Interviewer: What is the target, and where does the binder sit?

Designer: It is an IrrE N-terminal-like domain-containing protein from Sporosarcina. A helical minibinder of 76 residues lies across strands rich in aromatic side chains, bordered by acidic loops.

Interviewer: The target sequence is: MYLKSHLEDYIEKLYNGISIHNPGQLNKYVIADRLDIGIYLASDPSEAFRWQERYYIFINRNLNGRQRWQDFGHELCHVLRHSGHQGHMPPPFRELQEWQADNFMYHFCVPTFMLDRMQLPSDRQRATLLLCDVFTVEYHFAETRLDQYFNKLCYGGFKVAETQVDSYT

The starting binder is: MSPELRRQMNRVLDLVVQGMDAVQRGIAETLRAQAAAEGGPEAEREAARRIDRSQDTLAQELRRSKRAVRKEFAAL

Here is the predicted structure of the unmutated complex.
Amino acid sequence: MYLKSHLEDYIEKLYNGISIHNPGQLNKYVIADRLDIGIYLASDPSEAFRWQERYYIFINRNLNGRQRWQDFGHELCHVLRHSGHQGHMPPPFRELQEWQADNFMYHFCVPTFMLDRMQLPSDRQRATLLLCDVFTVEYHFAETRLDQYFNKLCYGGFKVAETQVDSYT
Amino acid sequence: MSPELRRQMNRVLDLVVQGMDAVQRGIAETLRAQAAAEGGPEAEREAARRIDRSQDTLAQELRRSKRAVRKEFAAL
């Protein structure tokens, strides 16, 4: 049995609150609009900031589409949790915030509740490539996310040996 | 960058934000005054839309200004 973390439950509620339920609906401009966040491309590293009671996300225009989606997820974490003092934190706390933003990014860009409804190939490489296409993410990103997902399935009593008998394909 | 230089940079960044705050207030006050003089709900809706667009434009300029300041201090 797969036990969802607080983060996974939070992300599912976030998406349901903006009427996004399927991978084909994942669009950073639509999401930003529904969350009332300004989103722009710029010629420098991606960042988020707050000004005049509104949040803005700037995405590095030199990134490709997959990298832009991943960066959006990373910066969105800062926006959604920024009322918690991210802009004034000491460097050690800032590093912890970046780890949380990276973990948020993985689960936001490839949500567990969407993965749960997919038939994943038993072949690891095929499953990873499928995530790349469906969720518009890079191979390493999809590989890491898939590891997280299968590790939790295995911990929840779903053994790796049973996944070798692939009823999904 | 030295601690002293970083403090100086942060003071300049604060001034940039304060200046942009003043610019946005001035634009909003002007647009609201124009709408009040014209009168009617259409004039007020148009003023609100223009204020929102000016805020988004100024947010982009604020970001550019802050980046430029950081770049100049990084070169020291």
């Amino acid at each position: 049995m797969y036990l969802k973390s607080h983060l996974e439950d939070y992300i599912e509620k976030l998406y349901n609150g903006i009427s996004i339920h399927n991978p084909g609906q994942l669009n950073k401009y639509v999401i930003a609009d529904r969350l009332d966040i300004g989103i722009y491309l710029a010629s420098d590293p991606s960042e988020a900031f707050r000004w005049q009671e509104r949040y803005y996300i700037f995405i590095n225009r030199n990134l490709n589409g997959r990298q832009r989606w991943q960066d959006f997820g990373h910066e969105l974490c800062h926006v959604l949790r920024h009322s918690g003092h991210q802009g004034h934190m000491p460097p050690p706390f800032r590093e912890l915030q970046e780890w949380q933003a990276d973990n948020f990014m993985y689960h936001f860009c490839v949500p567990t509740f969407m993965l749960d409804r997919m038939q994943l190939p038993s072949d690891r490489q095929r499953a990873t490539l499928l995530l790349c296409d469906v969720f518009t993410v890079e191979y390493h990103f999809a590989e890491t996310r898939l590891d997280q997902y299968f590790n939790k399935l295995c911990y929840g009593g779903f053994k790796v040996a049973e996944t070798q008998v692939d009823s999904y394909t | 960058m030295s601690p002293e230089l970083r403090r100086q940079m942060n003071r300049v960044l604060d001034l940039v934000v304060q200046g942009m705050d003043a610019v946005q207030r001035g634009i909003a006050e002007t647009l609201r005054a124009q709408a009040a003089a014209e009168g009617g709900p259409e004039a007020e809706r148009e003023a609100a839309r223009r204020i929102d667009r000016s805020q988004d434009t100024l947010a982009q300029e604020l970001r550019r200004s802050k980046r430029a300041v950081r770049k100049e201090f990084a070169a020291l």

How much here is measured?

Designer: Nothing: the structures and every shift in binding are computed predictions, untested by experiment.

Interviewer: The first step is R63F, on the binder's second helix. What happens?

Designer: R63 forms salt bridges with target D44 and E47, hydrogen-bonds to the P45 backbone and rests against F49 and F58. The edit brings a large predicted gain and becomes the current lead. F63 nestles among target A42, D44, E47, F49 and F58. Possibly a long, charged side chain is costly to bury in this partly aromatic patch, despite its salt bridges.

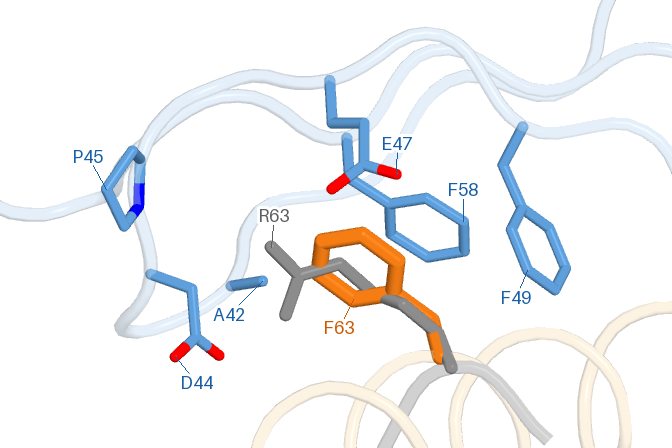
R63F beside target D44, E47, F49 and F58, with the old side chain gray, the new one orange and target residues blue. Each close-up shows one of several predicted models, with close polar atoms joined by dashes; the text goes by what most predictions agree on, which may be fewer bonds.

Interviewer: And A59L, one turn earlier?

Designer: A59 lies against target W51 and Y56. Leucine ranks far worse and is dropped. It additionally reaches target Y40, F49 and F58, but binder D56 loses its polar links to target R54 and Y56. The extra bulk probably keeps the helix from seating closely.

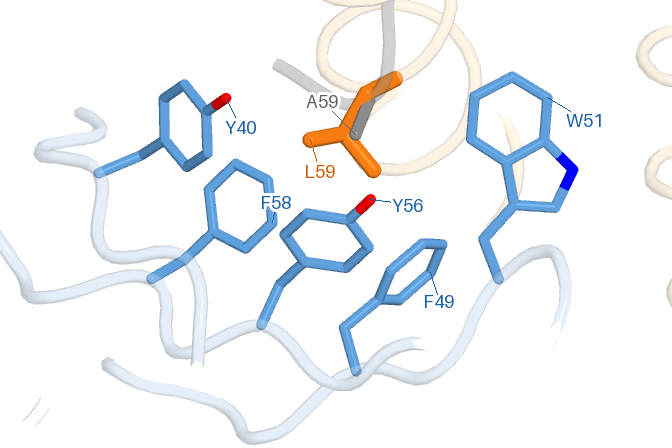
A59L among target Y40, F49, W51, Y56 and F58.

Interviewer: What about V17I+D21S, on the first helix?

Designer: V17 grazes target W51, while D21 hydrogen-bonds to W51 and Q52. The predicted loss is large, so neither edit stays. I17 contacts target F49 and W51. S21 still bonds to Q52 but only leans on W51, and binder Q55 loses hold of that tryptophan. Disruption around W51 may be responsible, though neither edit is isolated.

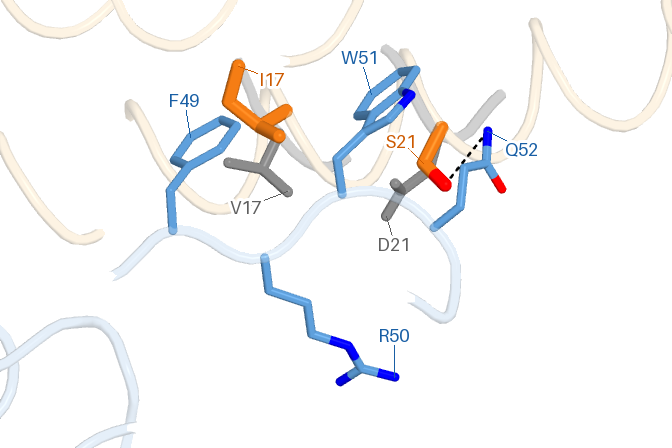
V17I+D21S near target F49, W51 and Q52, with the old binder overlaid on the new pose.

Interviewer: How does E4F fare?

Designer: E4, early in the first helix, has no lasting target contact. The ranking is essentially unchanged, and the current lead stands. Phenylalanine finds no partner either, presumably being too far away.

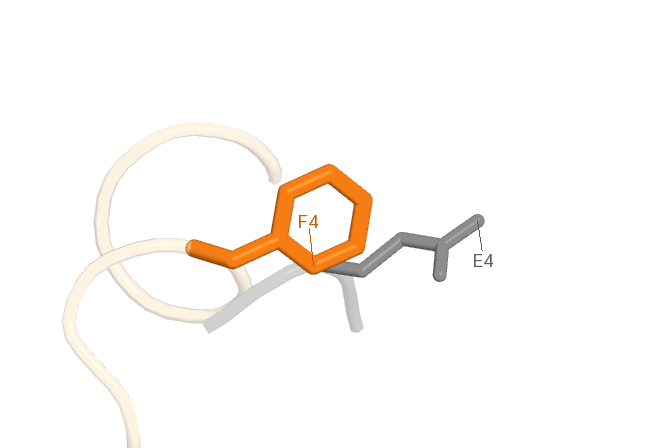
E4F, with no target residue close enough to draw.

Interviewer: What does D52R do?

Designer: Binder D52, on the second helix, has no stable target partner. This variant ranks better and becomes the current lead. R52 forms a salt bridge with target D36 and lies along R54. The attraction plausibly outweighs having two positive charges close together.

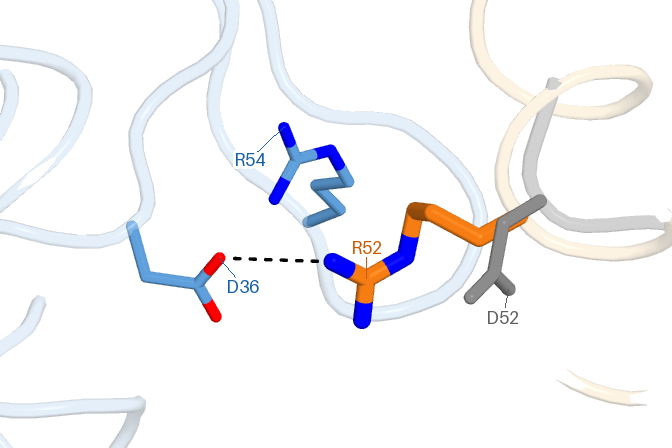
D52R beside target D36 and R54.

Interviewer: And Q24M+F63H?

Designer: Q24, on the first helix, touches target W51, and F63 occupies the patch around target F49 and F58. The pair ranks far worse and is discarded. M24 still meets W51, but H63 retains only F58, and binder D21 and Q55 lose their hydrogen bonds to W51. Either histidine's fit or the disturbance around W51 could account for it.

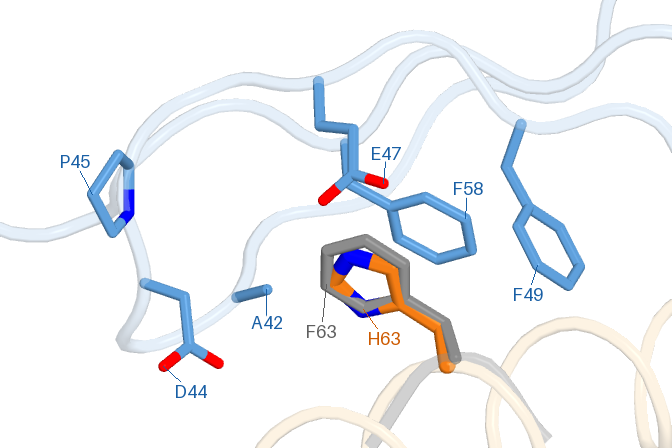
F63H near target A42, D44, E47, F49 and F58.

Interviewer: What comes of R25N+R67N?

Designer: R25, on the first helix, makes no steady contact; R67, on the second, touches target D44 and pairs with E47. The result is a predicted gain, and both edits join the current lead. N25 hydrogen-bonds to target Q52, N67 stays against D44, and binder K66 takes up a salt bridge with E47. These polar links may help, but neither edit can be credited alone.

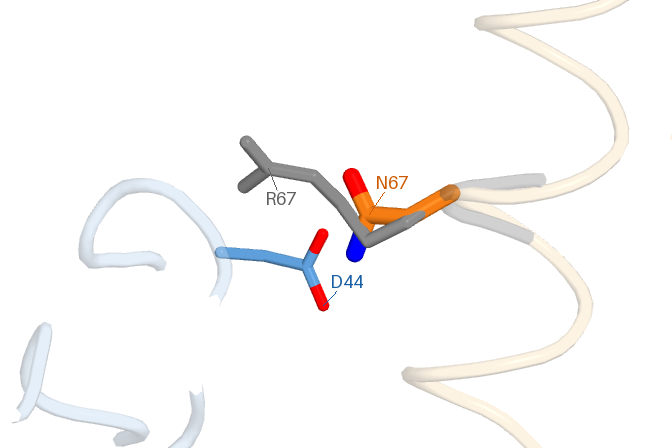
R67N beside target D44, with the old binder overlaid on the new pose.

Interviewer: The next step is D14N+R70M. What changes?

Designer: D14, on the first helix, has no regular partner, while R70, on the second, forms a salt bridge with target E47. The variant ranks about level and is not kept. Neither new residue holds a target contact, suggesting that this bridge is dispensable.

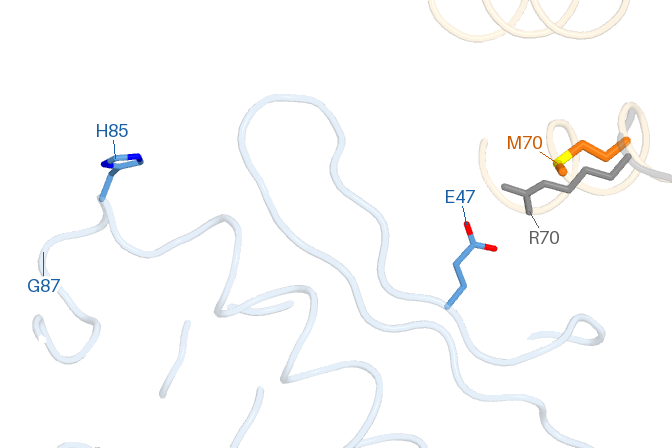
R70M near target E47, H85 and G87.

Interviewer: And L13I?

Designer: L13, on the first helix, makes no persistent target contact. The prediction hardly moves, so leucine stays. Isoleucine also makes none, which may be why the altered branching matters little.

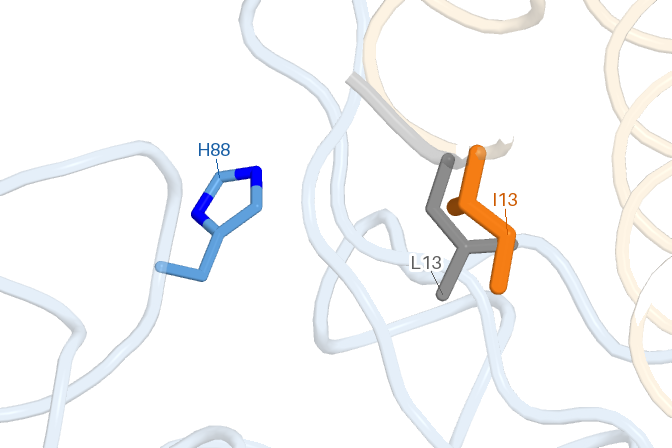
L13I near target H88.

Interviewer: How about N10H, a turn earlier?

Designer: N10 lacks a steady target partner. There is no clear gain or loss, and the edit is left behind. Histidine does not engage either, so this position seems to lie outside the interface.

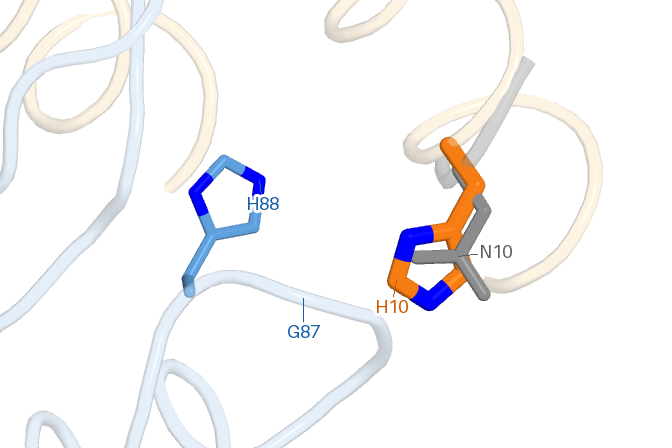
N10H near target G87 and H88.

Interviewer: What does A59L do in the current lead?

Designer: A59 still sits against target W51 and Y56. The edit gives a predicted loss, and alanine remains. Leucine again extends to target Y40, F49 and F58. Losses in both backgrounds suggest that space is tight here, however much more surface a larger residue touches.

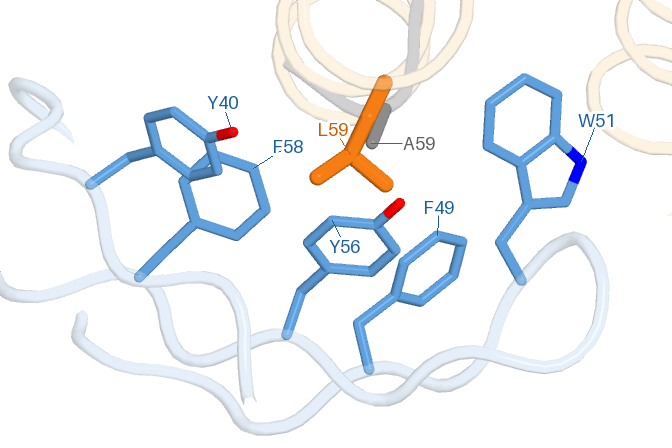
A59L with target Y40, F49, W51, Y56 and F58.

Interviewer: And N25Q+F63T?

Designer: N25 hydrogen-bonds to target Q52, and F63 contacts target A42, D44, E47, F49 and F58. Together the edits rank worse and are dropped. Q25 loses the hydrogen bond, while T63 keeps only F49 and F58. The longer amide may be misplaced, or threonine may fit poorly; this step cannot separate them.

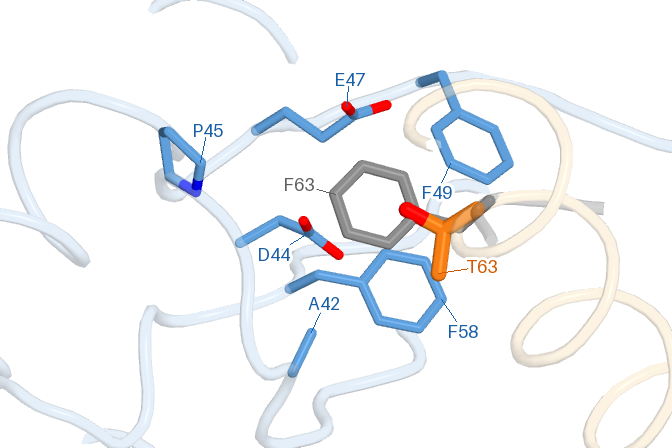
F63T near target A42, D44, E47, F49 and F58.

Interviewer: What about F63S on its own?

Designer: F63 covers that same patch. Serine ranks about the same, so the current lead keeps phenylalanine. S63 touches target F49 and F58 and hydrogen-bonds to E47, as binder N67 now does. Those bonds may compensate for the missing ring, and the earlier gain from R63F may owe much to removing arginine.

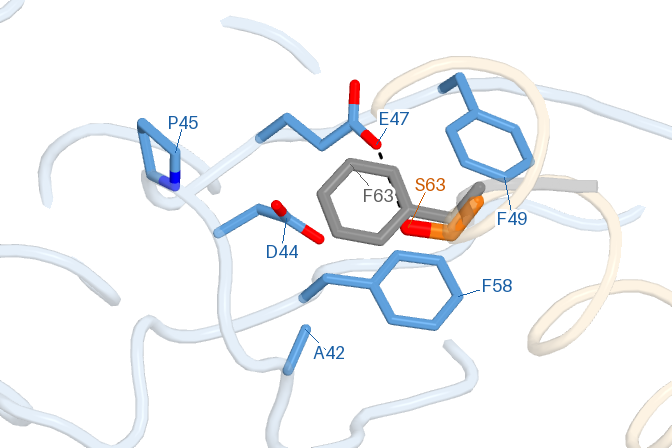
F63S near target D44, E47, F49 and F58.

Interviewer: How does the neighboring L62Y compare?

Designer: L62 rests on target F49 and W51. The ranking holds roughly steady, and leucine is retained. Tyrosine meets the same rings, so either side chain appears able to cover them.

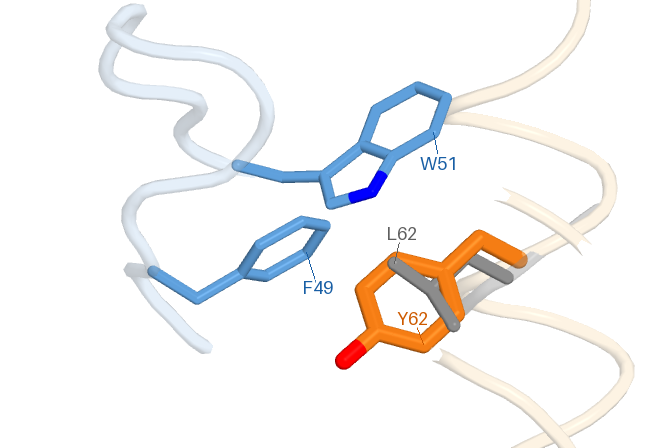
L62Y against target F49 and W51.

Interviewer: And V17E?

Designer: V17 only brushes target W51. The outcome is a near tie, and the edit is not carried forward. E17 lies against W51, while binder K66 loses its salt bridge to target E47. The contacts do not clearly explain the tie.

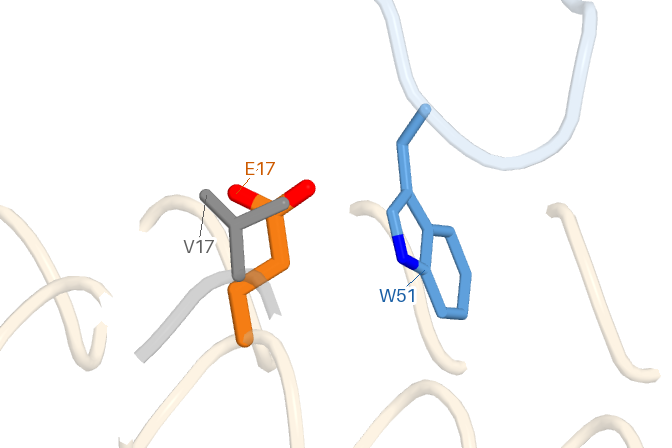
V17E beside target W51.

Interviewer: Which design ranks best overall?

Designer: The one carrying R25N+D52R+R63F+R67N. It ranks far better than the start, and its interface is predicted with confidence.

Its sequence is: MSPELRRQMNRVLDLVVQGMDAVQNGIAETLRAQAAAEGGPEAEREAARRIRRSQDTLAQELFRSKNAVRKEFAAL

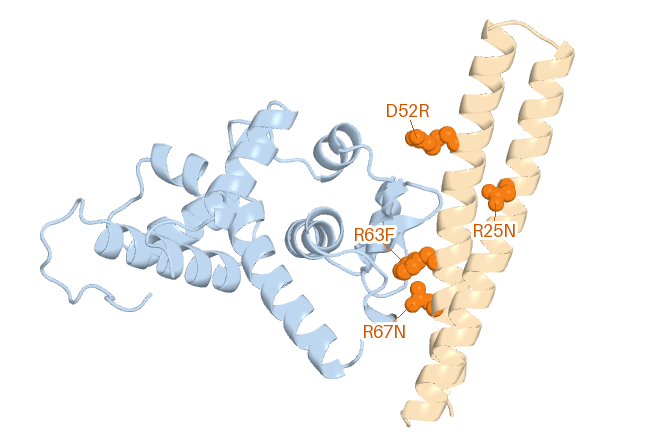
The final complex, with the target pale blue, the binder pale orange and side chains that differ from the start as orange spheres.

Interviewer: So what does this target want from a binder?

Designer: The predictions favor close coverage of its aromatic strands. Binder M20, Q24, Q55, L58, A59 and L62 surround target W51, while Q60 lies on Y40 and F58. Position 59 does better small, and 62 accepts leucine or tyrosine. At 63, phenylalanine ranks far above arginine, yet serine does about as well as phenylalanine.

Around that core, the best model uses matched polar groups: binder D21 with target W51 and Q52, N25 with Q52, D56 with Y40, R54 and Y56, and R52 with D36. Binder K66, R70 and K71 meet the acidic edge, although R70 seems optional.

The predictions argue against leucine at 59, arginine at 63, and the combinations V17I+D21S, Q24M+F63H and N25Q+F63T, each of which gives up hydrogen bonding to target W51 or Q52.